Designing a nanobody against a bacterial nucleotidyl transferase domain protein

The target, a bacterial polymerase nucleotidyl transferase domain-containing protein: MKVNGTLAISDGALEAFCRKWKIQEFALFGSVLRDDFGPDSDVDVLVSFQPGAEWDLFDVVDMQNELATVFGRKVDLFDRGAVEQSRNPFRRRGILRNARVVYARG

The starting nanobody, numbered sequentially along the chain: QVQLQESGGGLVQAGGSLRLSCVASGRSIEDSLNVWFRQAPGKERKFVAAIHGDRTKLAESVKGRFTISRDNAKNTVHLQMNSLKPEDTAVYYCHSFDVEDLYYYWGKGTQVTVSS

A model of the two together, with the target as the first chain:
Amino acid sequence: MKVNGTLAISDGALEAFCRKWKIQEFALFGSVLRDDFGPDSDVDVLVSFQPGAEWDLFDVVDMQNELATVFGRKVDLFDRGAVEQSRNPFRRRGILRNARVVYARG
Amino acid sequence: QVQLQESGGGLVQAGGSLRLSCVASGRSIEDSLNVWFRQAPGKERKFVAAIHGDRTKLAESVKGRFTISRDNAKNTVHLQMNSLKPEDTAVYYCHSFDVEDLYYYWGKGTQVTVSS
Repeated sequence: MKVNGTLAISDGALEAFCRKWKIQEFALFGSVLRDDFGPDSDVDVLVSFQPGAEWDLFDVVDMQNELATVFGRKVDLFDRGAVEQSRNPFRRRGILRNARVVYARG
Repeated sequence: QVQLQESGGGLVQAGGSLRLSCVASGRSIEDSLNVWFRQAPGKERKFVAAIHGDRTKLAESVKGRFTISRDNAKNTVHLQMNSLKPEDTAVYYCHSFDVEDLYYYWGKGTQVTVSS
């Protein structure tokens, strides 16, 4: 799929990643969705996991490493559950209101 | 807000050792996820080691040779690199995720060059 004017990723690679990690929804947010996305920009992703998935922060490191291969650049992954529980309301709203879903389990 | 500064890189012969340090300012790293990555020329940035609380994780390629640790009093994360190989040549980056603020931080990197 085309993510923006300069970045495209394999739909198959994204689907395989999401199935492996029990992801319910995979969304993009941040500069990847804006005109100021550049060659050095990170890709910010927001994921929700299927019920019963129990991943720790070290699993998140593994996910980010795999996504870096899929996107060809640094990926910062955010768990939607953790974001919704954040005590930082400005950050929470900034992430949740600006996310665009690009994969969802049917 | 949080700034990360790496040090300890340099030129070393194969089989030698280096100790990298990542000093954090602006916030305590005690409860953060702290990670070392490395990037060789023309290649993707790769995971090396992570520490959170009392747990650590190492990439398979460095197990038995590298150790990650944290010094909370100095707000510093270390990467002890032993038995260095030319394949370890890369820029090493310090990376931190603050679970309370939901921010990721990167240092500017330190060069490690291992000559054969």

All structures here were computer models, and every effect on binding was predicted from them rather than measured.

The first step was A50Y+K57S+Y103R. The binder's Ala50 and Lys57, in CDR2, lay against target Phe58, with Lys57 also forming a salt bridge to target Asp62, while Tyr103 in CDR3 rested on target Arg91. Predicted affinity fell sharply, and the starting design remained the parent. No reliable binding pose emerged. Crowding, a lost charge pair and repulsion between arginines could each have contributed.

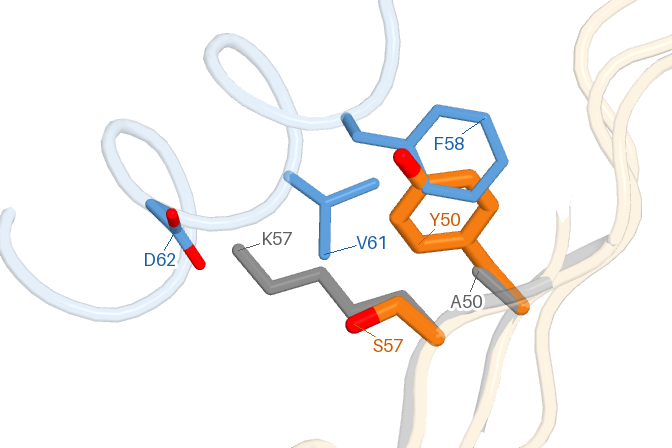
A50Y and K57S laid onto the parent's pose near target Phe58, Val61 and Asp62, with old side chains gray, new ones orange and target residues blue. Throughout, dashed lines are the polar contacts of just the one model drawn; the discussion ignores those that don't recur across predictions.

Step two, Y103D, replaced only the tyrosine resting on target Arg91. Predicted binding was essentially unchanged, and the parent stayed. The aspartate formed a salt bridge with Arg91, but binder Leu102 lost touch with target Val83, so gain and loss may have cancelled.

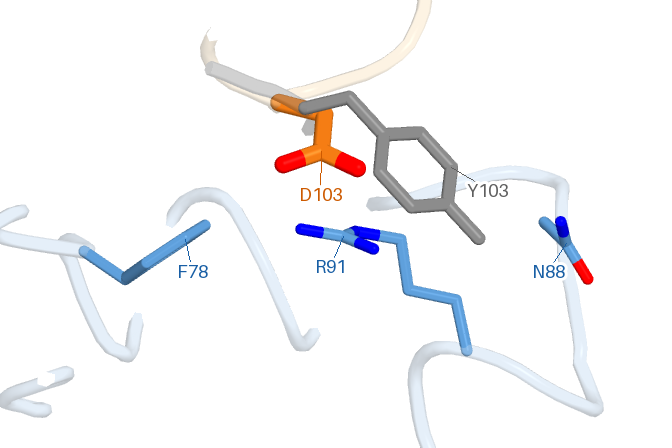
Y103D beside target Phe78, Asn88 and Arg91.

Step three was D101V, at a CDR3 aspartate that only grazed target Asn88 and Arg91. It made little difference to predicted affinity and was not kept. Valine was just as peripheral, suggesting that this position contributed little in that pose.

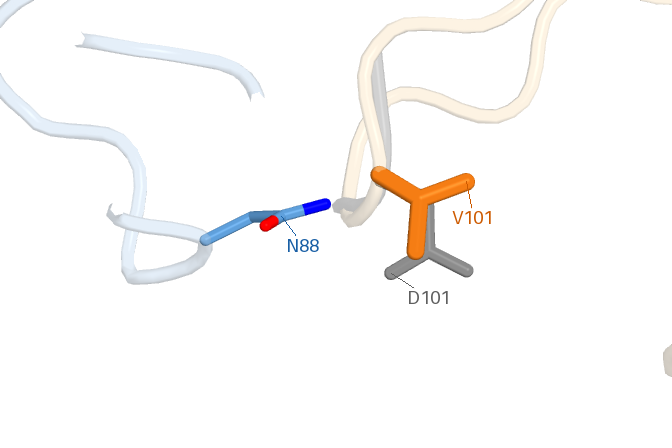
D101V near target Asn88.

In step four, Y104S replaced a CDR3 tyrosine that lay across target Gln64, Asp76, Leu77 and Phe78, hydrogen bonding to Gln64 and the Leu77 backbone. The replacement was predicted to weaken binding and was dropped. Serine only brushed Asp76, and binder Leu33 and Phe97 came away from target Leu57. Its hydroxyl was probably on too short a side chain to stand in for tyrosine's.

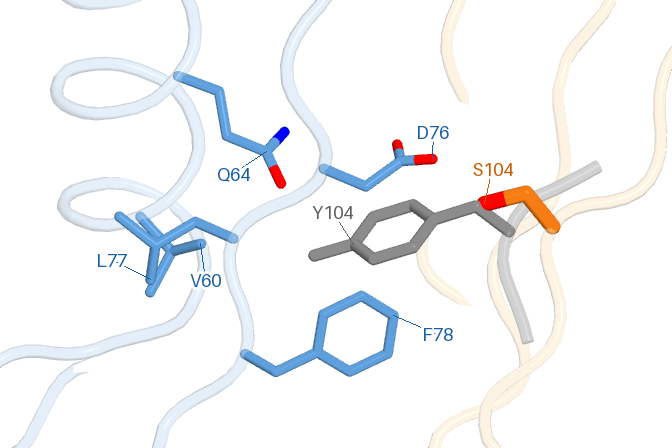
Y104S among target Val60, Gln64, Asp76, Leu77 and Phe78.

Step five, L102V, shortened a CDR3 leucine that touched target Phe78, Val83, Ser86 and Arg91 and made a backbone hydrogen bond to Arg91. Predicted affinity rose, and this became the parent. Valine settled against target Ala82, Val83 and Ser86. Binder Asp101 gained a salt bridge to Arg91 and a backbone hydrogen bond to Ser86, while binder His95 bonded to target Asp76. The smaller hydrophobic side chain apparently let the loop seat differently.

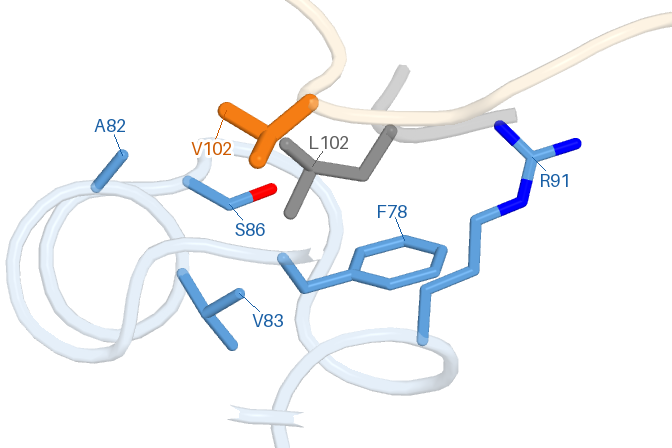
L102V with target Phe78, Ala82, Val83, Ser86 and Arg91.

Step six was D101Q, at the aspartate now engaging target Ser86 and Arg91. Predicted binding was reduced, so the parent stood. Glutamine hydrogen bonded to target Asn88 instead, and the bond from binder His95 to target Asp76 disappeared. Unlike in step three, the aspartate had a salt bridge to lose, which may explain the different result.

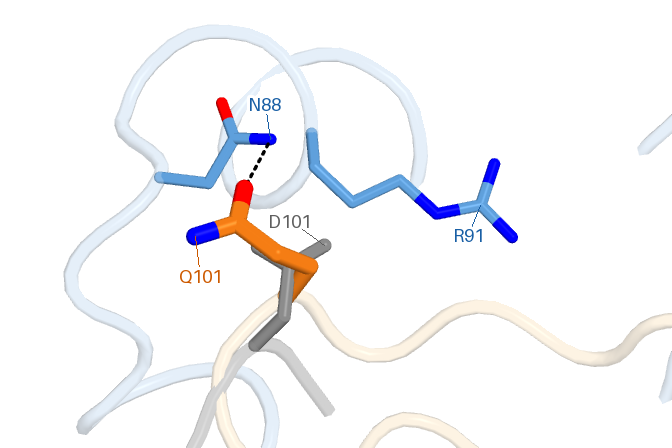
D101Q beside target Asn88 and Arg91.

Step seven combined L33M+I51V+F97Y. The binder's Leu33 in CDR1 touched target Leu57 and Val61, Ile51 in CDR2 skimmed Phe58, and Phe97 in CDR3 met Leu57. Together they were predicted to strengthen binding, and all were carried forward. Met33 reached Phe58 as well as Leu57 and Val61, while the other two positions kept their contacts. Flexible methionine may fit this hydrophobic helix face well, though its contribution was not isolated.

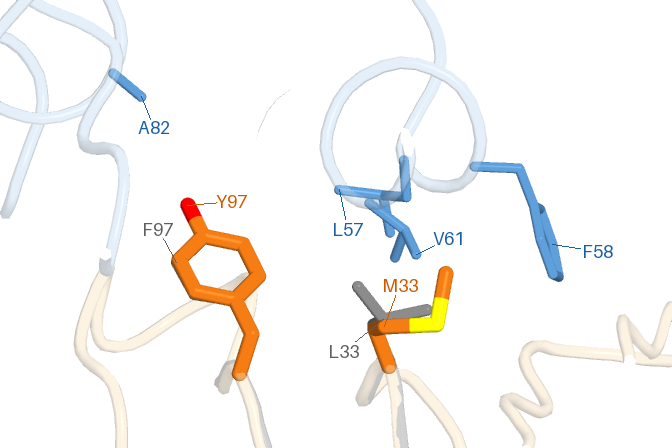
L33M and F97Y with target Leu57, Phe58, Val61 and Ala82.

Step eight tried Y103D on this parent, where the tyrosine touched target Phe78 and Arg91. Predicted affinity held about level, and the replacement was not adopted. Asp103 paired with Arg91 as binder Asp101 let go of it, in effect trading one salt bridge for another.

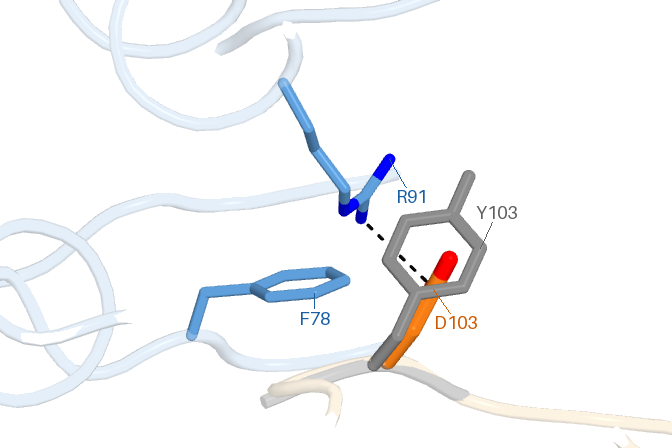
Y103D with target Phe78 and Arg91.

Step nine was K57Q+V102T+Y103H. The binder's Lys57 paired with target Asp62, Val102 sat on Ala82, Val83 and Ser86, and Tyr103 met Phe78 and Arg91. Predicted binding was greatly reduced, and the set was discarded. Gln57, Thr102 and His103 hydrogen bonded to Asp62, Ser86 and Arg91 respectively, but the salt bridges from binder positions 57 and 101 were gone. The new bonds seemingly could not repay the lost charge pairs and hydrophobic packing.

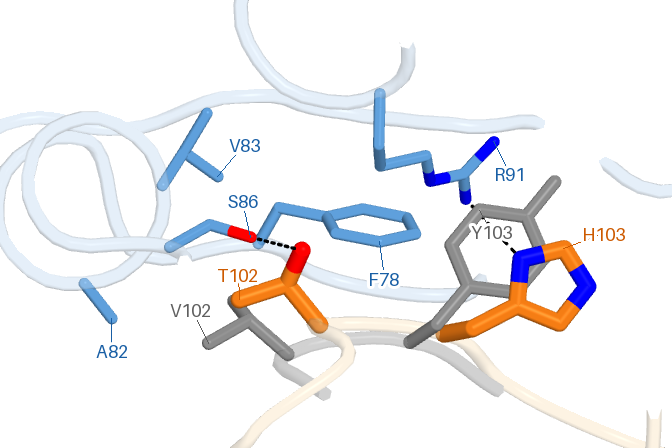
V102T and Y103H with target Phe78, Ala82, Val83, Ser86 and Arg91.

In step ten, S28T+M33L+H52Y, the binder's Ser28 in CDR1 had no lasting target contact, Met33 covered target Leu57, Phe58 and Val61, and His52 in CDR2 touched Leu57 and Phe58. Predicted affinity fell, leaving the parent in place. Thr28 stayed clear and Tyr52 kept the histidine's partners, but Leu33 missed Phe58, a plausible source of the loss.

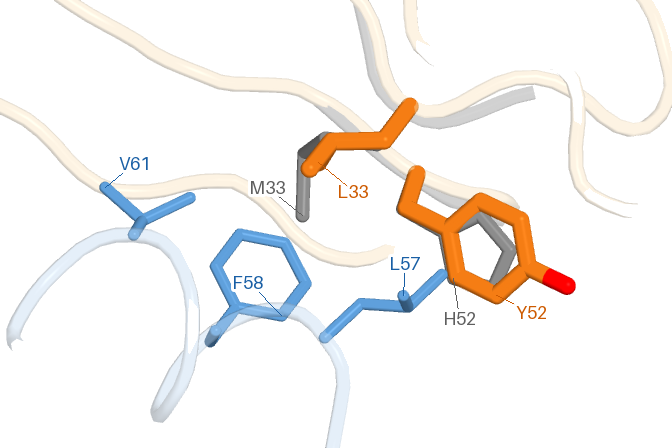
M33L and H52Y against target Leu57, Phe58 and Val61.

Step eleven was A50G+V102F+Y105L. The binder's Ala50 and Tyr105 only grazed target Phe58 and Arg91 respectively, whereas Val102 sat against Ala82, Val83 and Ser86. The set was predicted to weaken binding severely and was rejected. The model found no dependable pose. Phenylalanine may have been too bulky for the valine's site, but the other replacements could share the blame.

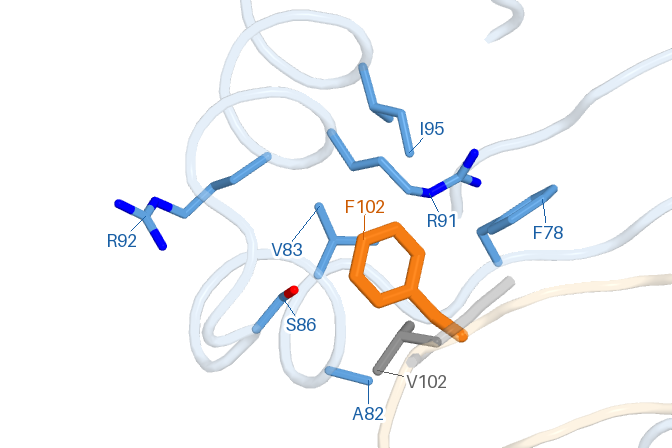
V102F among target Phe78, Ala82, Val83, Ser86, Arg91, Arg92 and Ile95.

Step twelve made H52Y alone, at the histidine touching target Leu57 and Phe58. Predicted binding was about the same, so the parent was retained. Tyrosine met the same residues, suggesting that either ring would serve and that step ten's loss came from its other replacements.

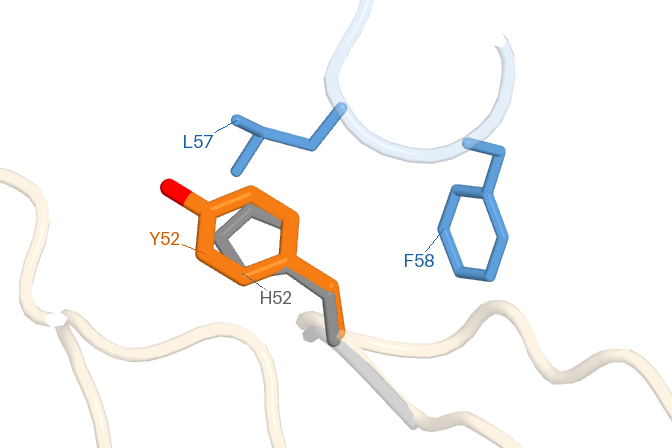
H52Y against target Leu57 and Phe58.

Step thirteen, M33W, replaced the methionine spanning target Leu57, Phe58 and Val61. Predicted affinity dropped steeply, and methionine stayed. Tryptophan lost Val61, and elsewhere binder Glu44, Phe47 and His95 parted from target Gly72, Asn65 and Asp76 respectively. The large, rigid ring probably shifted the whole binder.

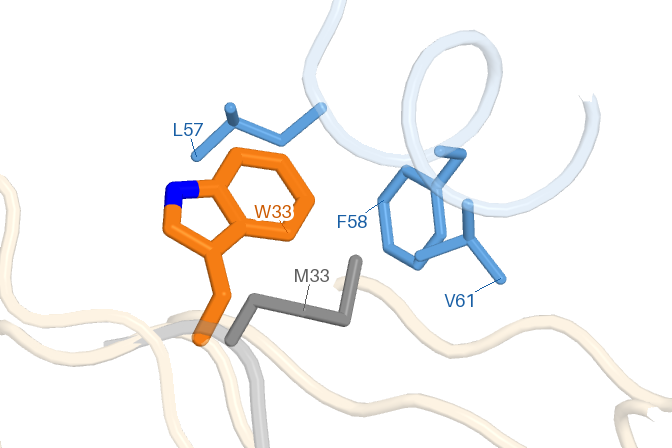
M33W against target Leu57, Phe58 and Val61.

Step fourteen was M33F+Y97D+Y103G. The binder's Met33 and Tyr97 both touched target Leu57, and Tyr103 met Phe78 and Arg91. Predicted binding was much reduced, and none was kept. No convincing pose was found, so causes remained uncertain, although a charge beside hydrophobic Leu57 would be expected to be costly.

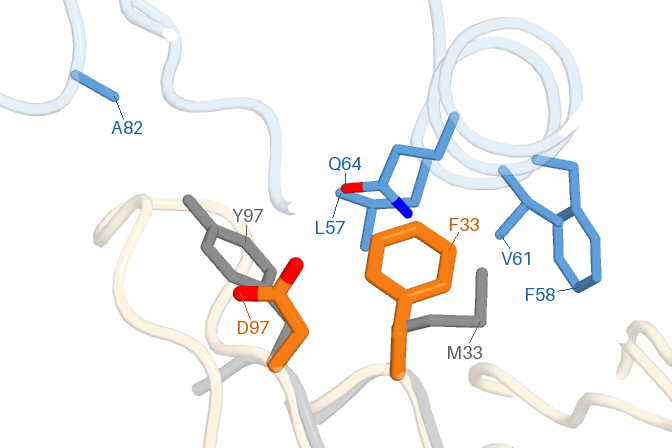
M33F and Y97D laid onto the parent's pose near target Leu57, Phe58, Val61, Gln64 and Ala82.

In step fifteen, K57L replaced the lysine that lay on target Phe58 and paired with Asp62. Predicted affinity fell a long way, and the parent was kept. Leucine preserved the Phe58 contact but could not form the salt bridge, and binder His95 and Asp101 lost their bonds to target Asp76 and Arg91. The lysine's charge therefore seemed to help hold the pose.

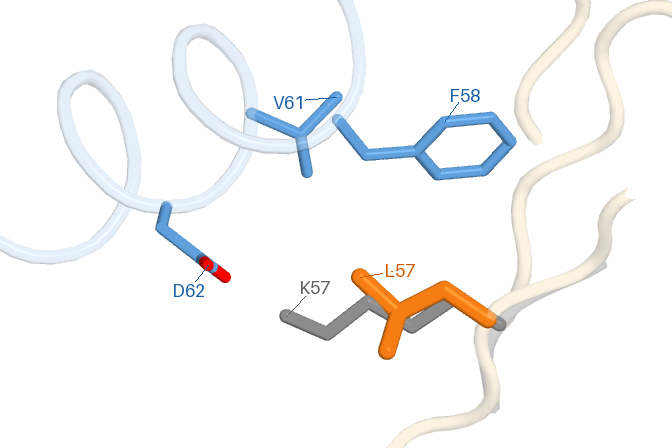
K57L with target Phe58, Val61 and Asp62.

Step sixteen combined M33L+G53E+Y103I. The binder's Met33 covered target Leu57, Phe58 and Val61, Gly53 in CDR2 made no stable contact, and Tyr103 touched Phe78 and Arg91. This was predicted to weaken binding and was set aside. Leu33 retained only Leu57, Ile103 only Arg91, and Glu53 found no partner. Thinner hydrophobic packing was a likely cause.

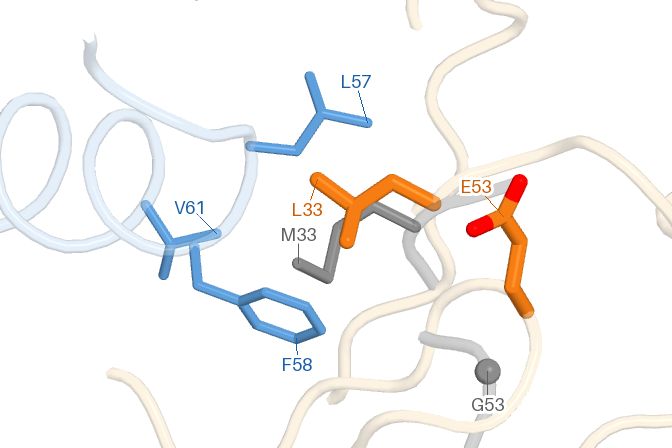
M33L and G53E near target Leu57, Phe58 and Val61.

Step seventeen made M33F alone, at the same methionine on target Leu57, Phe58 and Val61. Predicted binding was strongly reduced, and the parent stood. Phenylalanine touched the same residues, but binder His52 lost target Leu57 and His95 lost target Asp76. As with tryptophan, a stiff ring seemed to displace the surrounding interface.

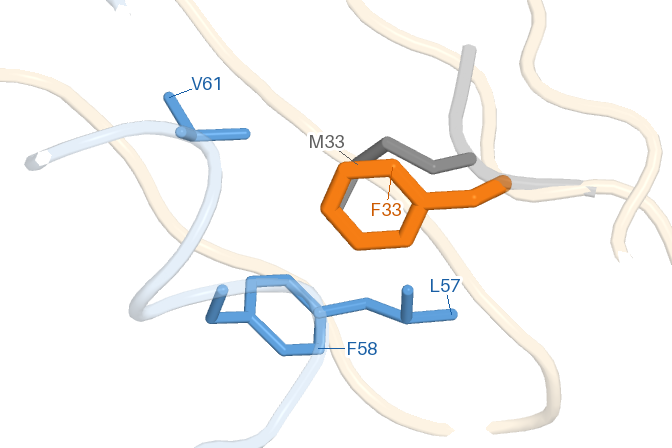
M33F against target Leu57, Phe58 and Val61.

Step eighteen was R55H+K57L+Y105V. In CDR2, Arg55 and Lys57 lay on target Phe58 and paired with Asp56 and Asp62 respectively, while binder Tyr105 skimmed target Arg91. Predicted affinity fell heavily, and the set was dropped. His55 and Leu57 of the binder still touched Phe58 without either salt bridge, and Val105 made no lasting contact. Since K57L alone had been so costly, the part played by R55H was unclear.

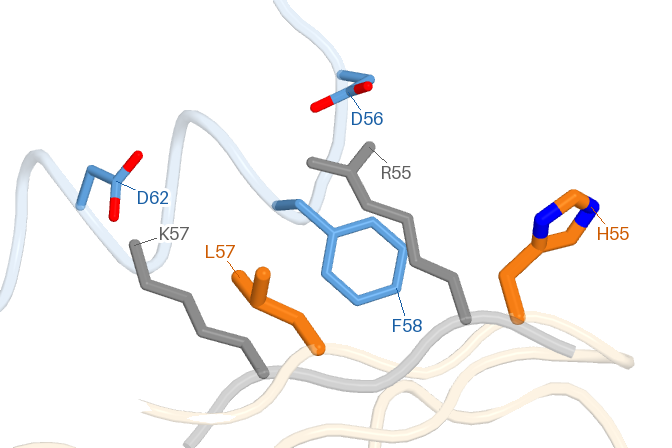
R55H and K57L with target Asp56, Phe58 and Asp62.

Step nineteen was H52Y+Y103D+Y104W. The binder's His52 touched target Leu57 and Phe58, Tyr103 met Phe78 and Arg91, and Tyr104 spanned Gln64, Asp76, Leu77 and Phe78. Predicted binding was improved, and all three were kept. Tyr52 held the same partners, and Asp103 took over the Arg91 salt bridge from Asp101. Trp104 kept the hydrogen bonds to Gln64 and the Leu77 backbone, while binder Val35 and Phe37 closed onto target Val61. Because H52Y and Y103D had each been neutral alone, tryptophan was the likeliest source of the gain, though the replacements may have cooperated.

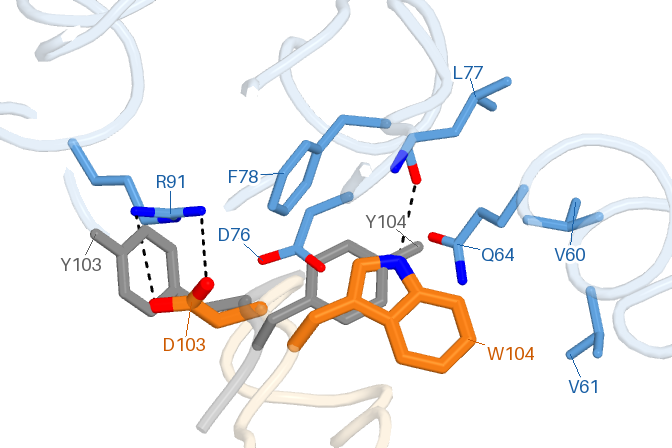
Y103D and Y104W with target Val60, Val61, Gln64, Asp76, Leu77, Phe78 and Arg91.

That design was the best overall. It carried L33M+I51V+H52Y+F97Y+L102V+Y103D+Y104W, with a confidently modelled interface and much higher predicted affinity than the start.

Its sequence: QVQLQESGGGLVQAGGSLRLSCVASGRSIEDSMNVWFRQAPGKERKFVAAVYGDRTKLAESVKGRFTISRDNAKNTVHLQMNSLKPEDTAVYYCHSYDVEDVDWYWGKGTQVTVSS

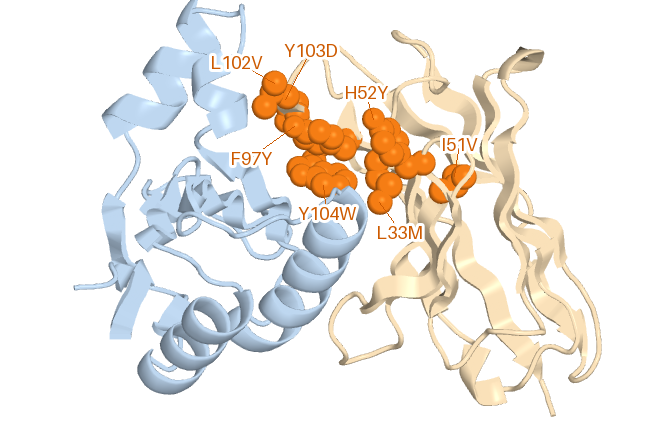
The whole final complex, with the target pale blue, the binder pale orange and side chains that differ from the start as orange spheres.

Overall, the predictions favored hydrophobic cover for the target's Leu57, Phe58 and Val61, with flexible methionine at binder position 33 and rings at 52 and 97. Beside that patch they favored lysine at 57 facing target Asp62; binder Arg55 paired with Asp56 but was never tested alone. In CDR3 they favored a small hydrophobic residue at 102 against target Ala82 and Val83, and a large aromatic hydrogen bond donor at 104 to reach target Gln64 and the Leu77 backbone. An aspartate at 101 or 103 could pair with target Arg91, though adding one at 103 brought no gain by itself. The predictions argued against aromatic rings at 33, loss of the positive charge at 57 and a short side chain at 104.